The starting design is a 69-residue minibinder whose three helices lie against a ribbon-helix-helix CopG domain-containing protein from Natrialbaceae.

Target sequence: MGRMDHDPSSRVSFGCPDDLLETLDEIADREDMNRSEKLRELVQKEVEAKGDLDAPQPVLPNDERLAEAYRILHERASARHKDKRRVKLEMAKNKLYDNTTPKSAVLDEIIKPLESEGYVSVWAGNQHVWVIVPPMRYTDGEDTVEPGEKAVA

Starting binder: SLLSDEEFDEEFETYYSPYWRRYLEALKRGGANSAEAQYYQRLFRELARRMTDHQIDQFFRRLDELEDQ

Backbone model:
């Protein structure tokens, strides 16, 4: 929809096996997302992972484990209609734990190092602890690539 | 102590919105590790201790509305 007049987005339609789609919906629901939000997150992740190599690249932590975590947090903080620029700490733990980093270690081994390097900020609200994720910065700032906001306004 | 909603509304326009803009500019000028960006990060961390979760939600919603201008 972003190419006709005023809407920055386009519509996409495709067929999907019912059981695959049902499983996607269950995954999205566990992450407090609807179907469209989850699909947008997946599309953004794929574009960032395999997009044009000549385009400006995100500025990421040097440590690859921290860089991947930062990218994941940014994808979550960017994809949703609500809770933009922030991720509940418990959701961040759910997105970041793996075989080498259990949930109980995510705060100390990933999020606090990201905070100490200035990539995120941990804010303690009265009901939740939030990981704040400011807009991502990109290499070669002269050609700021802001496809969702600036290219179509 | 936590901000009342009236205090939050008054302080948002006077302090929170311009400080957030300065933080984003500091990220652009010197990157996430710059002293200026880290100064604003610390300032917002301290501010967040005075905001309710609802106010934090409103903080980012209002910022998004301003950016959509």
């Amino acid at each position: 929809m972003g190419r006709m007049d005023h809407d920055p987005s386009s519509r996409v339609s495709f067929g999907c096996p019912d059981d695959l789609l049902e499983t996607l919906d269950e995954i999205a629901d566990r992450e407090d997302m609807n179907r469209s939000e989850k699909l947008r997150e997946l599309v953004q992740k794929e574009v960032e992972a395999k997009g044009d190599l000549d385009a400006p690249q995100p500025v990421l932590p040097n440590d690859e484990r921290l860089a991947e975590a930062y990218r994941i947090l940014h994808e979550r903080a960017s994809a949703r209609h609500k809770d933009k620029r922030r991720v509940k700490l418990e959701m961040a733990k759910n997105k970041l734990y793996d075989n080498t980093t259990p949930k109980s270690a995510v705060l100390d081994e990933i999020i606090k190092p990201l905070e100490s390097e200035g990539y995120v900020s941990v804010w303690a609200g009265n009901q939740h602890v939030w990981v704040i994720v400011p807009p991502m910065r990109y290499t070669d700032g002269e050609d700021t690539v802001e496809p969702g906001e600036k290219a179509v306004a | 102590s936590l901000l009342s909603d009236e205090e939050f509304d008054e302080e948002f326009e006077t302090y929170y919105s311009p400080y957030w803009r300065r933080y984003l500019e500091a990220l652009k000028r010197g990157g996430a590790n710059s002293a200026e960006a880290q100064y604003y990060q610390r300032l917002f961390r301290e501010l967040a201790r005075r905001m309710t979760d609802h106010q934090i939600d409103q903080f980012f919603r209002r910022l998004d509305e301003l950016e959509d201008q």

The binder's first helix reaches the target's Pro134 and Pro135. Its second and third helices gather Phe44, Ala48, Ile56, Phe59 and Phe60 around the target's Trp123, which sits on a strand. Nearby, binder Arg45 pairs with target Glu115, while acidic residues on the third helix meet target Arg85 and Arg86. All the structures and binding outcomes here come from computation rather than experiment.

The first swap, Asn33Asp, makes the predicted interaction neither stronger nor weaker. In a binder loop, Asn33 rests against the target's Glu117, whereas Asp only grazes it. Two negative charges might be expected to keep apart, but any cost is too small to show, and Asn stays.

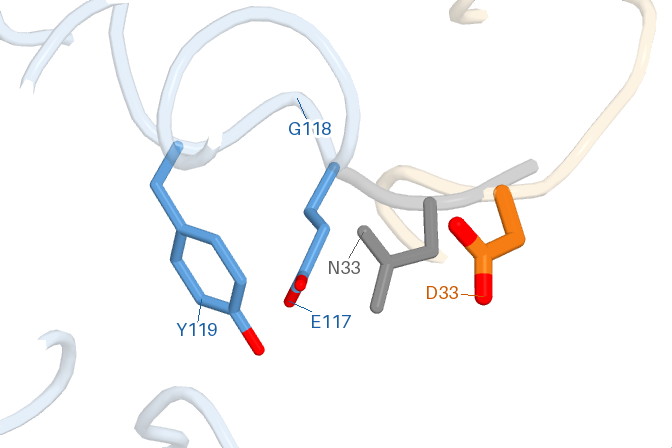
Asn33Asp near target Glu117, with the old side chain in gray, the new one in orange and target residues in blue. These views use one predicted model apiece and draw its polar contacts as dashes; some don't hold up in repeat predictions, and the text doesn't count them.

With Leu27Ser in place, the binder is predicted to match the starting design. This first-helix position loses its contact with the target's Pro134 but keeps a backbone hydrogen bond to target Arg137. The leucine side chain seems to contribute little, though it remains in the design.

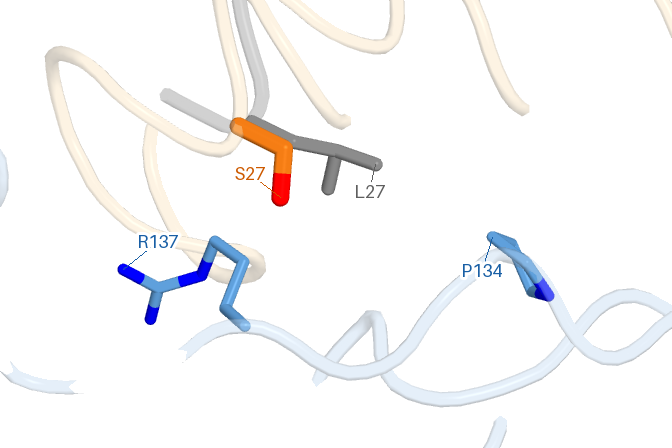
Leu27Ser beside target Pro134 and Arg137.

With Asn33His, computed binding comes out about equal to the start. Histidine leans on the target's Glu117 much as asparagine does, suggesting a tolerant position. The swap is not kept.

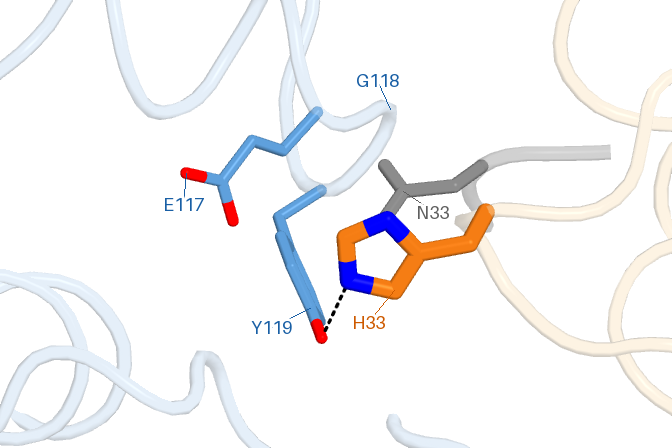
Asn33His beside target Glu117, Gly118 and Tyr119.

Relative to the start, Arg45Lys makes the predicted interaction far stronger. Both side chains form a salt bridge from the second helix to the target's Glu115, so the visible differences lie elsewhere. Binder Leu2 now meets target Asn126, and binder Met51 forms a backbone-to-backbone hydrogen bond with it, while binder Leu27, Ala32 and Gln41 give up contacts. The smaller lysine may let the binder settle closer to the Asn126 loop. This becomes the best design so far.

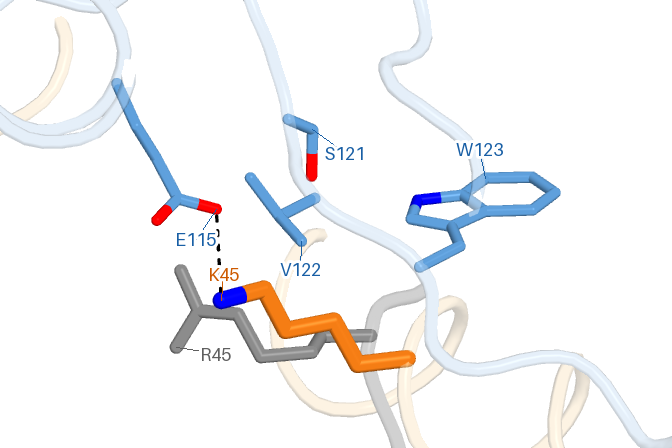
Arg45Lys with target Glu115, Ser121, Val122 and Trp123.

With Leu27Phe/Phe44His, the modelled binder falls far short of the best design so far. Phe27 reaches the target's Pro134 and Arg137, and His44 still touches target Trp123, but the binder repositions and its Met51 loses hold of Trp123 and Asn126. Either the extra bulk at 27 or the polar ring at 44 could be responsible.

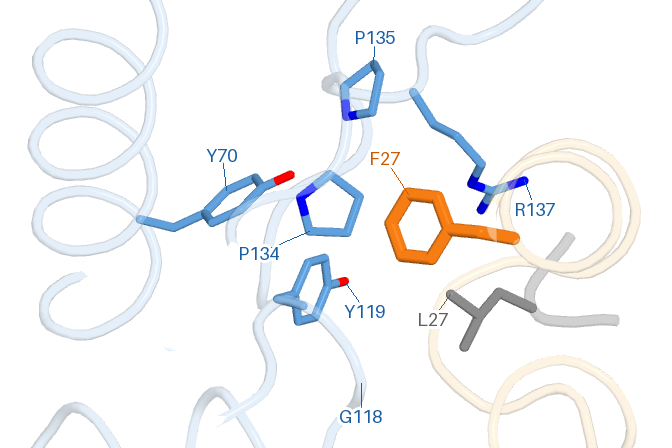
Leu27Phe among target residues including Pro134, Pro135 and Arg137.

With Asp57Gln, predicted binding comes out stronger than for the best design so far. On the third helix, Asp57 forms a salt bridge with the target's Arg86 but also sits near target Asp83, another negative charge. Neutral glutamine lies against target Lys82 and hydrogen-bonds to its backbone. Relief from repulsion and the new contact plausibly outweigh the lost bridge, and Gln57 is carried forward.

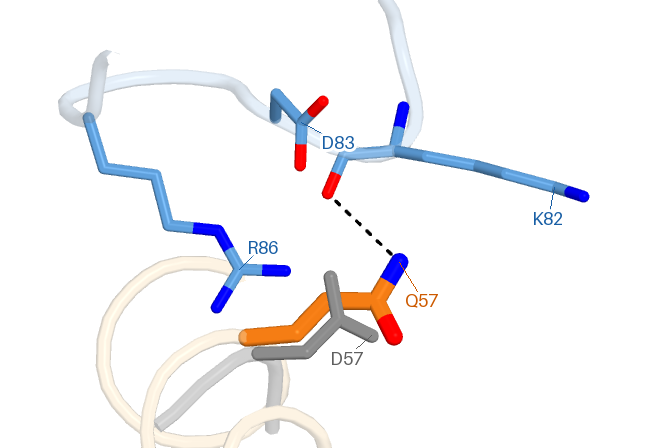
Asp57Gln with target Lys82, Asp83 and Arg86.

Against this new best, Asp53Glu weakens the computed interaction. Binder Asp53 nestles among the target's Gln127, His128 and Trp130, hydrogen-bonding to the latter two. Glutamate gains a salt bridge to target Arg86, but the bond to His128 and this position's backbone bonds disappear, as does binder Met51's link to target Asn126. The site seems to suit the shorter acid.

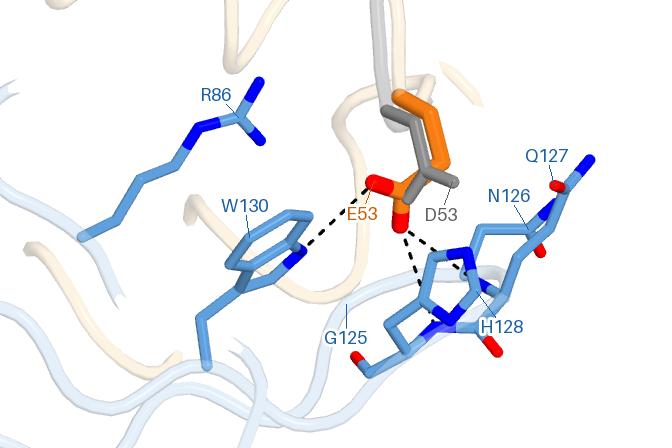
Asp53Glu near target Arg86, Gln127, His128 and Trp130, with the old binder laid onto the new pose.

With Phe60Leu in place, the binder is predicted to underperform the best design so far by a wide margin. On the third helix, Phe60 fits among the target's Arg85, Trp123 and Ile132. Leucine touches them all and adds target Arg86, so the contacts alone don't explain the drop. A broad, flat ring may fill this space better than a branched chain.

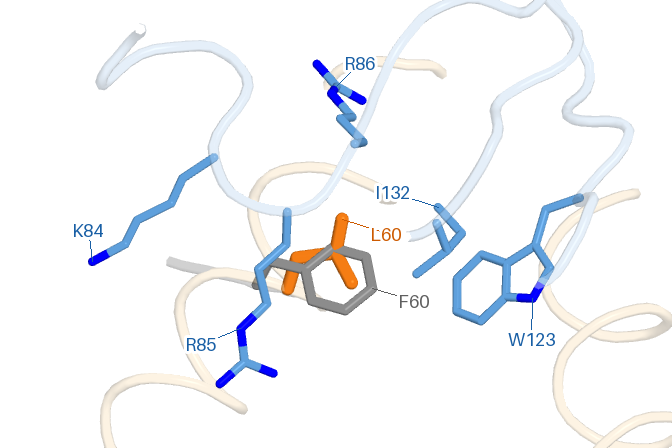
Phe60Leu among target Arg85, Arg86, Trp123 and Ile132.

With Phe60Glu, predicted binding comes out far weaker than for the best design so far, and the binder can no longer be placed reliably. Despite the target's nearby arginines, a charge is probably a poor substitute for a ring against Trp123 and Ile132. Phe60 stays.

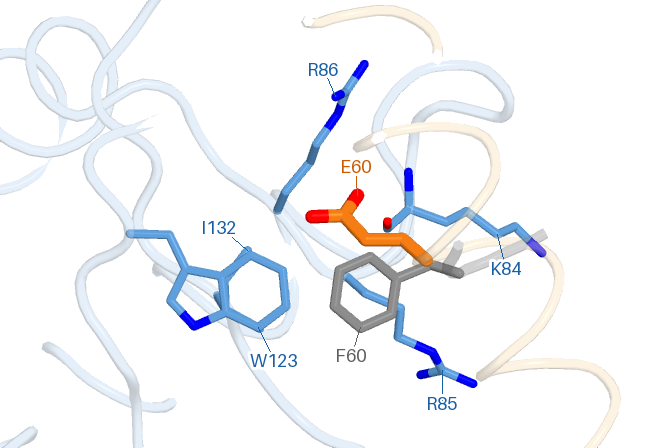
Phe60Glu, laid onto the earlier design's pose, near target Arg85, Trp123 and Ile132.

Relative to the best design so far, Gln41Thr weakens the modelled interaction. From the second helix, Gln41 only brushes the target's Glu115, Val120 and Ser121, and threonine makes no lasting contact at all. Some third-helix contacts also slip. Glutamine's reach may matter even when its touch is light.

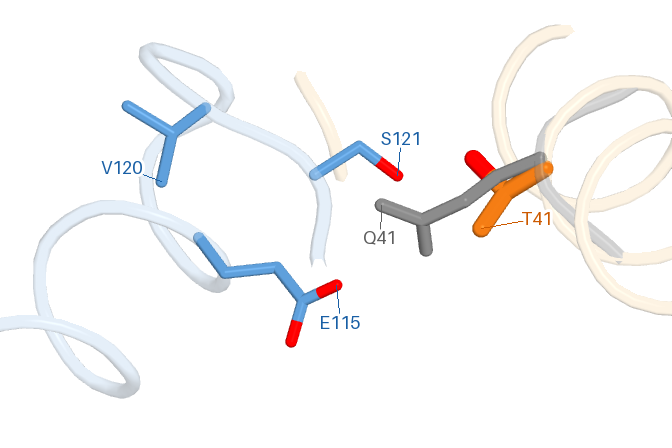
Gln41Thr near target Glu115, Val120 and Ser121.

With Phe44Leu/Leu63Ala, the binder is predicted to outbind the best design so far. Leu44 takes over the contact with the target's Trp123, while binder position 63 makes no sustained contact before or after. Binder Trp20 gains target Ile132, Leu24 gains target Pro135, and Gln41 hydrogen-bonds to target Ser121, although binder Met51 and Ile56 leave Trp123 and Gln57 loses its bond to target Lys82. Smaller side chains may let the helices reseat, but neither swap can be credited alone. Both are carried forward.

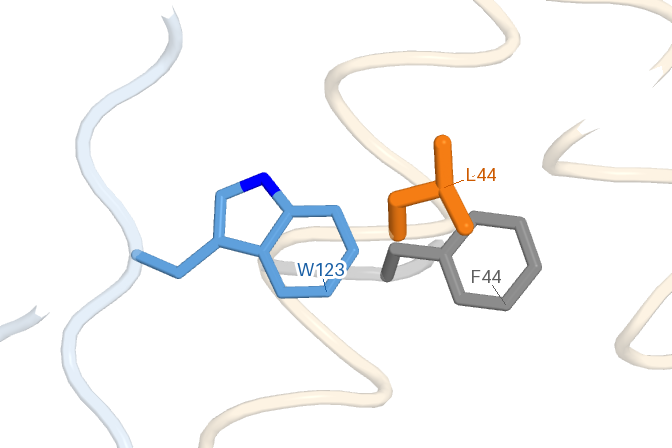
Phe44Leu against target Trp123.

With Asp64Glu, computed binding is about equal to that of the new best. The longer acid on the third helix keeps the salt bridge to the target's Arg85 and adds another to target Lys84. Exposed charge pairs compete with water, which may be why this brings no gain. Asp stays.

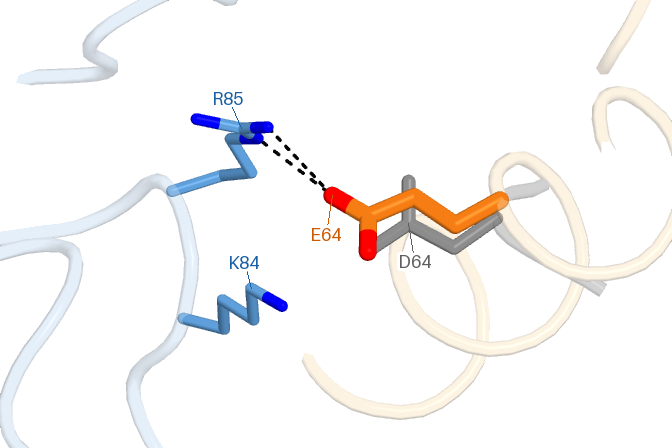
Asp64Glu with target Lys84 and Arg85.

Relative to the best design so far, the reversal Lys45Arg makes the predicted interaction weaker. Arginine keeps the contacts with the target's Glu115 and Trp123 and even hydrogen-bonds to the backbone of target Val122. The contacts offer no clear explanation, but lysine is now favored in two different backgrounds.

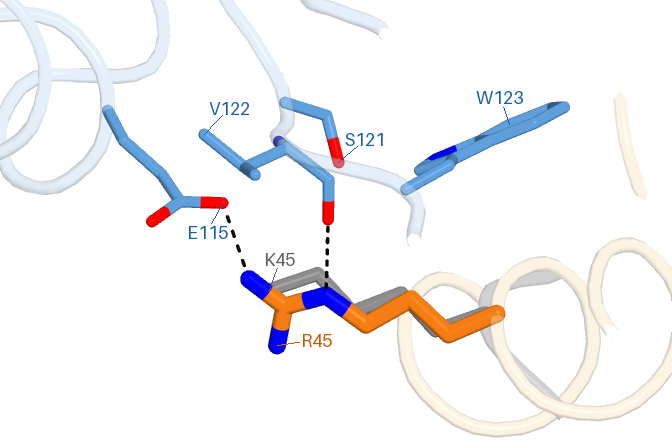
Lys45Arg with target Glu115, Val122 and Trp123.

With Gln41Asn/Arg49Ala in place, the modelled binder underperforms the best design so far. Asn41 keeps the hydrogen bond to the target's Ser121 but loses the one to target Glu115, and binder Lys45 comes off target Trp123. Binder position 49 only skims the target's Asn126 loop either way. The result fits a need for length at 41, though Arg49Ala could share the blame.

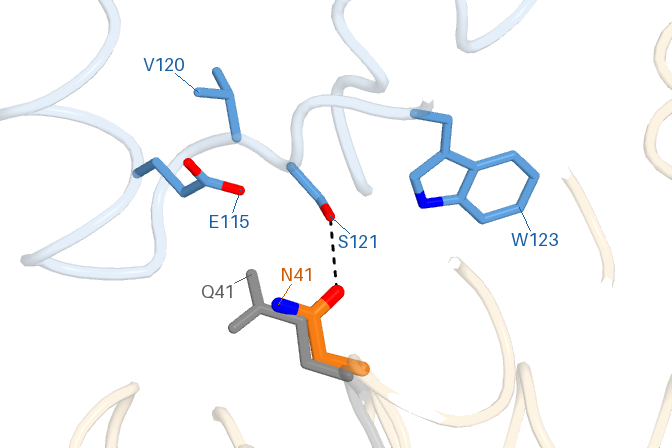
Gln41Asn near target Glu115, Ser121 and Trp123.

With Leu2Arg/Leu27Tyr, predicted binding comes out far weaker than for the best design so far. Near the binder's N-terminus, Arg2 adds hydrogen bonds to the backbone of the target's Ala124 and Gly125, while Tyr27 makes only glancing contacts. The binder moves, its Trp20 leaving target Trp123 and its Leu24 leaving target Pro134. Again a ring at 27 accompanies a displaced binder, but again a second swap clouds the cause.

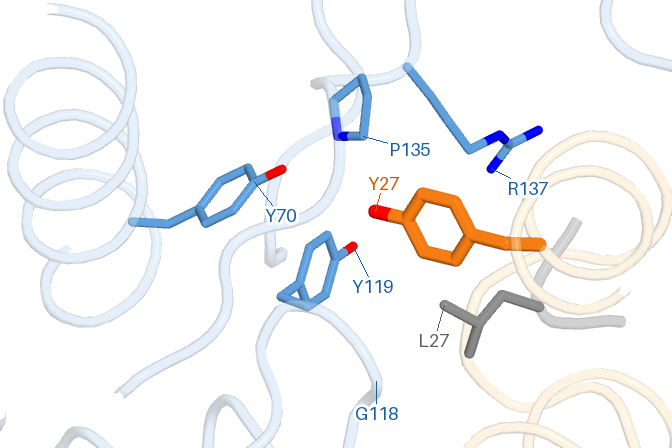
Leu27Tyr near target Tyr70, Gly118, Tyr119, Pro135 and Arg137.

Arg61His leaves the computed interaction neither stronger nor weaker than for the best design so far. On the third helix, Arg61 has no stable partner on the target. Histidine touches the target's His81 and hydrogen-bonds to its backbone, but this contact seems too peripheral to matter and is not adopted.

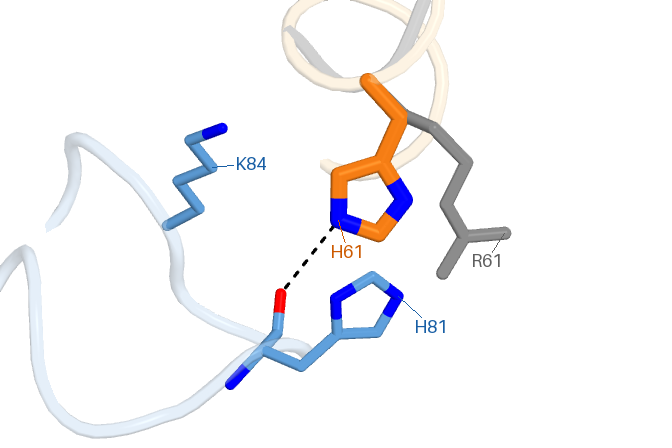
Arg61His near target His81 and Lys84.

With Arg61Thr, the binder is expected to match the best design so far. Like arginine, threonine stays mostly clear of the target, which suggests that neither size nor charge matters much here. Arg remains.

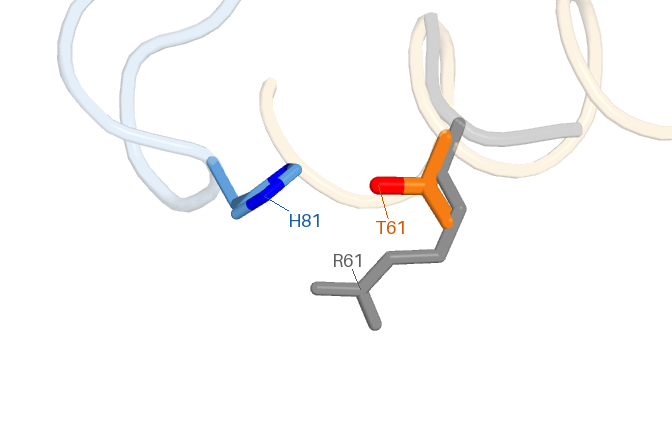
Arg61Thr near target His81.

With Glu25Val, predicted binding comes out level with the best design so far. Neither side chain engages the target steadily from this spot on the first helix, and the swap is dropped.

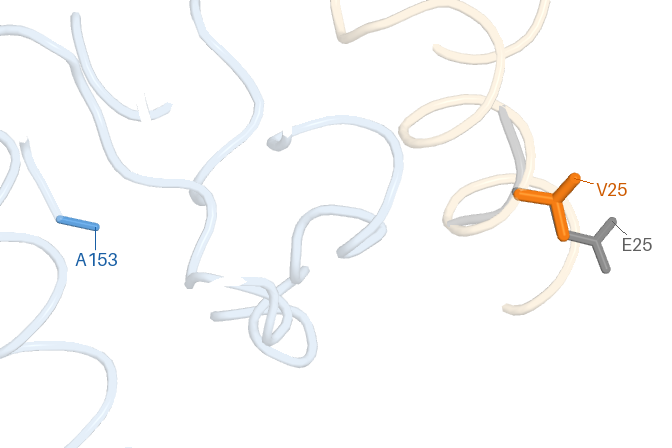
Glu25Val near target Ala153.

The overall best design carries Phe44Leu/Arg45Lys/Asp57Gln/Leu63Ala. It has a confidently modelled interface and is predicted to bind far better than the start.

Final binder: SLLSDEEFDEEFETYYSPYWRRYLEALKRGGANSAEAQYYQRLLKELARRMTDHQIQQFFRRADELEDQ

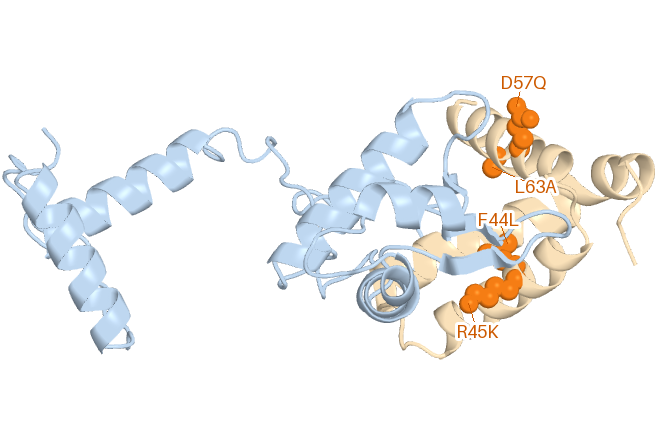
The final complex, with the target in pale blue, the binder in pale orange and side chains that differ from the start as orange spheres.

For this target, the predictions favor a hydrophobic cover over Trp123, Ile132 and the neighboring prolines, supplied by binder Trp20, Leu24, Leu44, Ala48, Phe59 and Phe60. Position 60 wants its aromatic ring, while Leu44 does well in the company of Ala63.

Around that core, the models prefer polar side chains of particular lengths: Lys45 for the target's Glu115, Gln41 to reach target Glu115 and Ser121, and the short Asp53 for target His128 and Trp130. Neutral Gln suits binder position 57, near the target's Asp83, and either acid at 64 can pair with target Arg85. Binder positions 25, 33 and 61 tolerate the swaps tried.

The predictions argue against Leu or Glu at binder position 60, Glu at 53, Arg at 45 and a shorter side chain at 41. Large rings at 27 are suspect, though never tested alone. An extra salt bridge or hydrogen bond is not enough in itself, as several variants gain one with no improvement in predicted binding.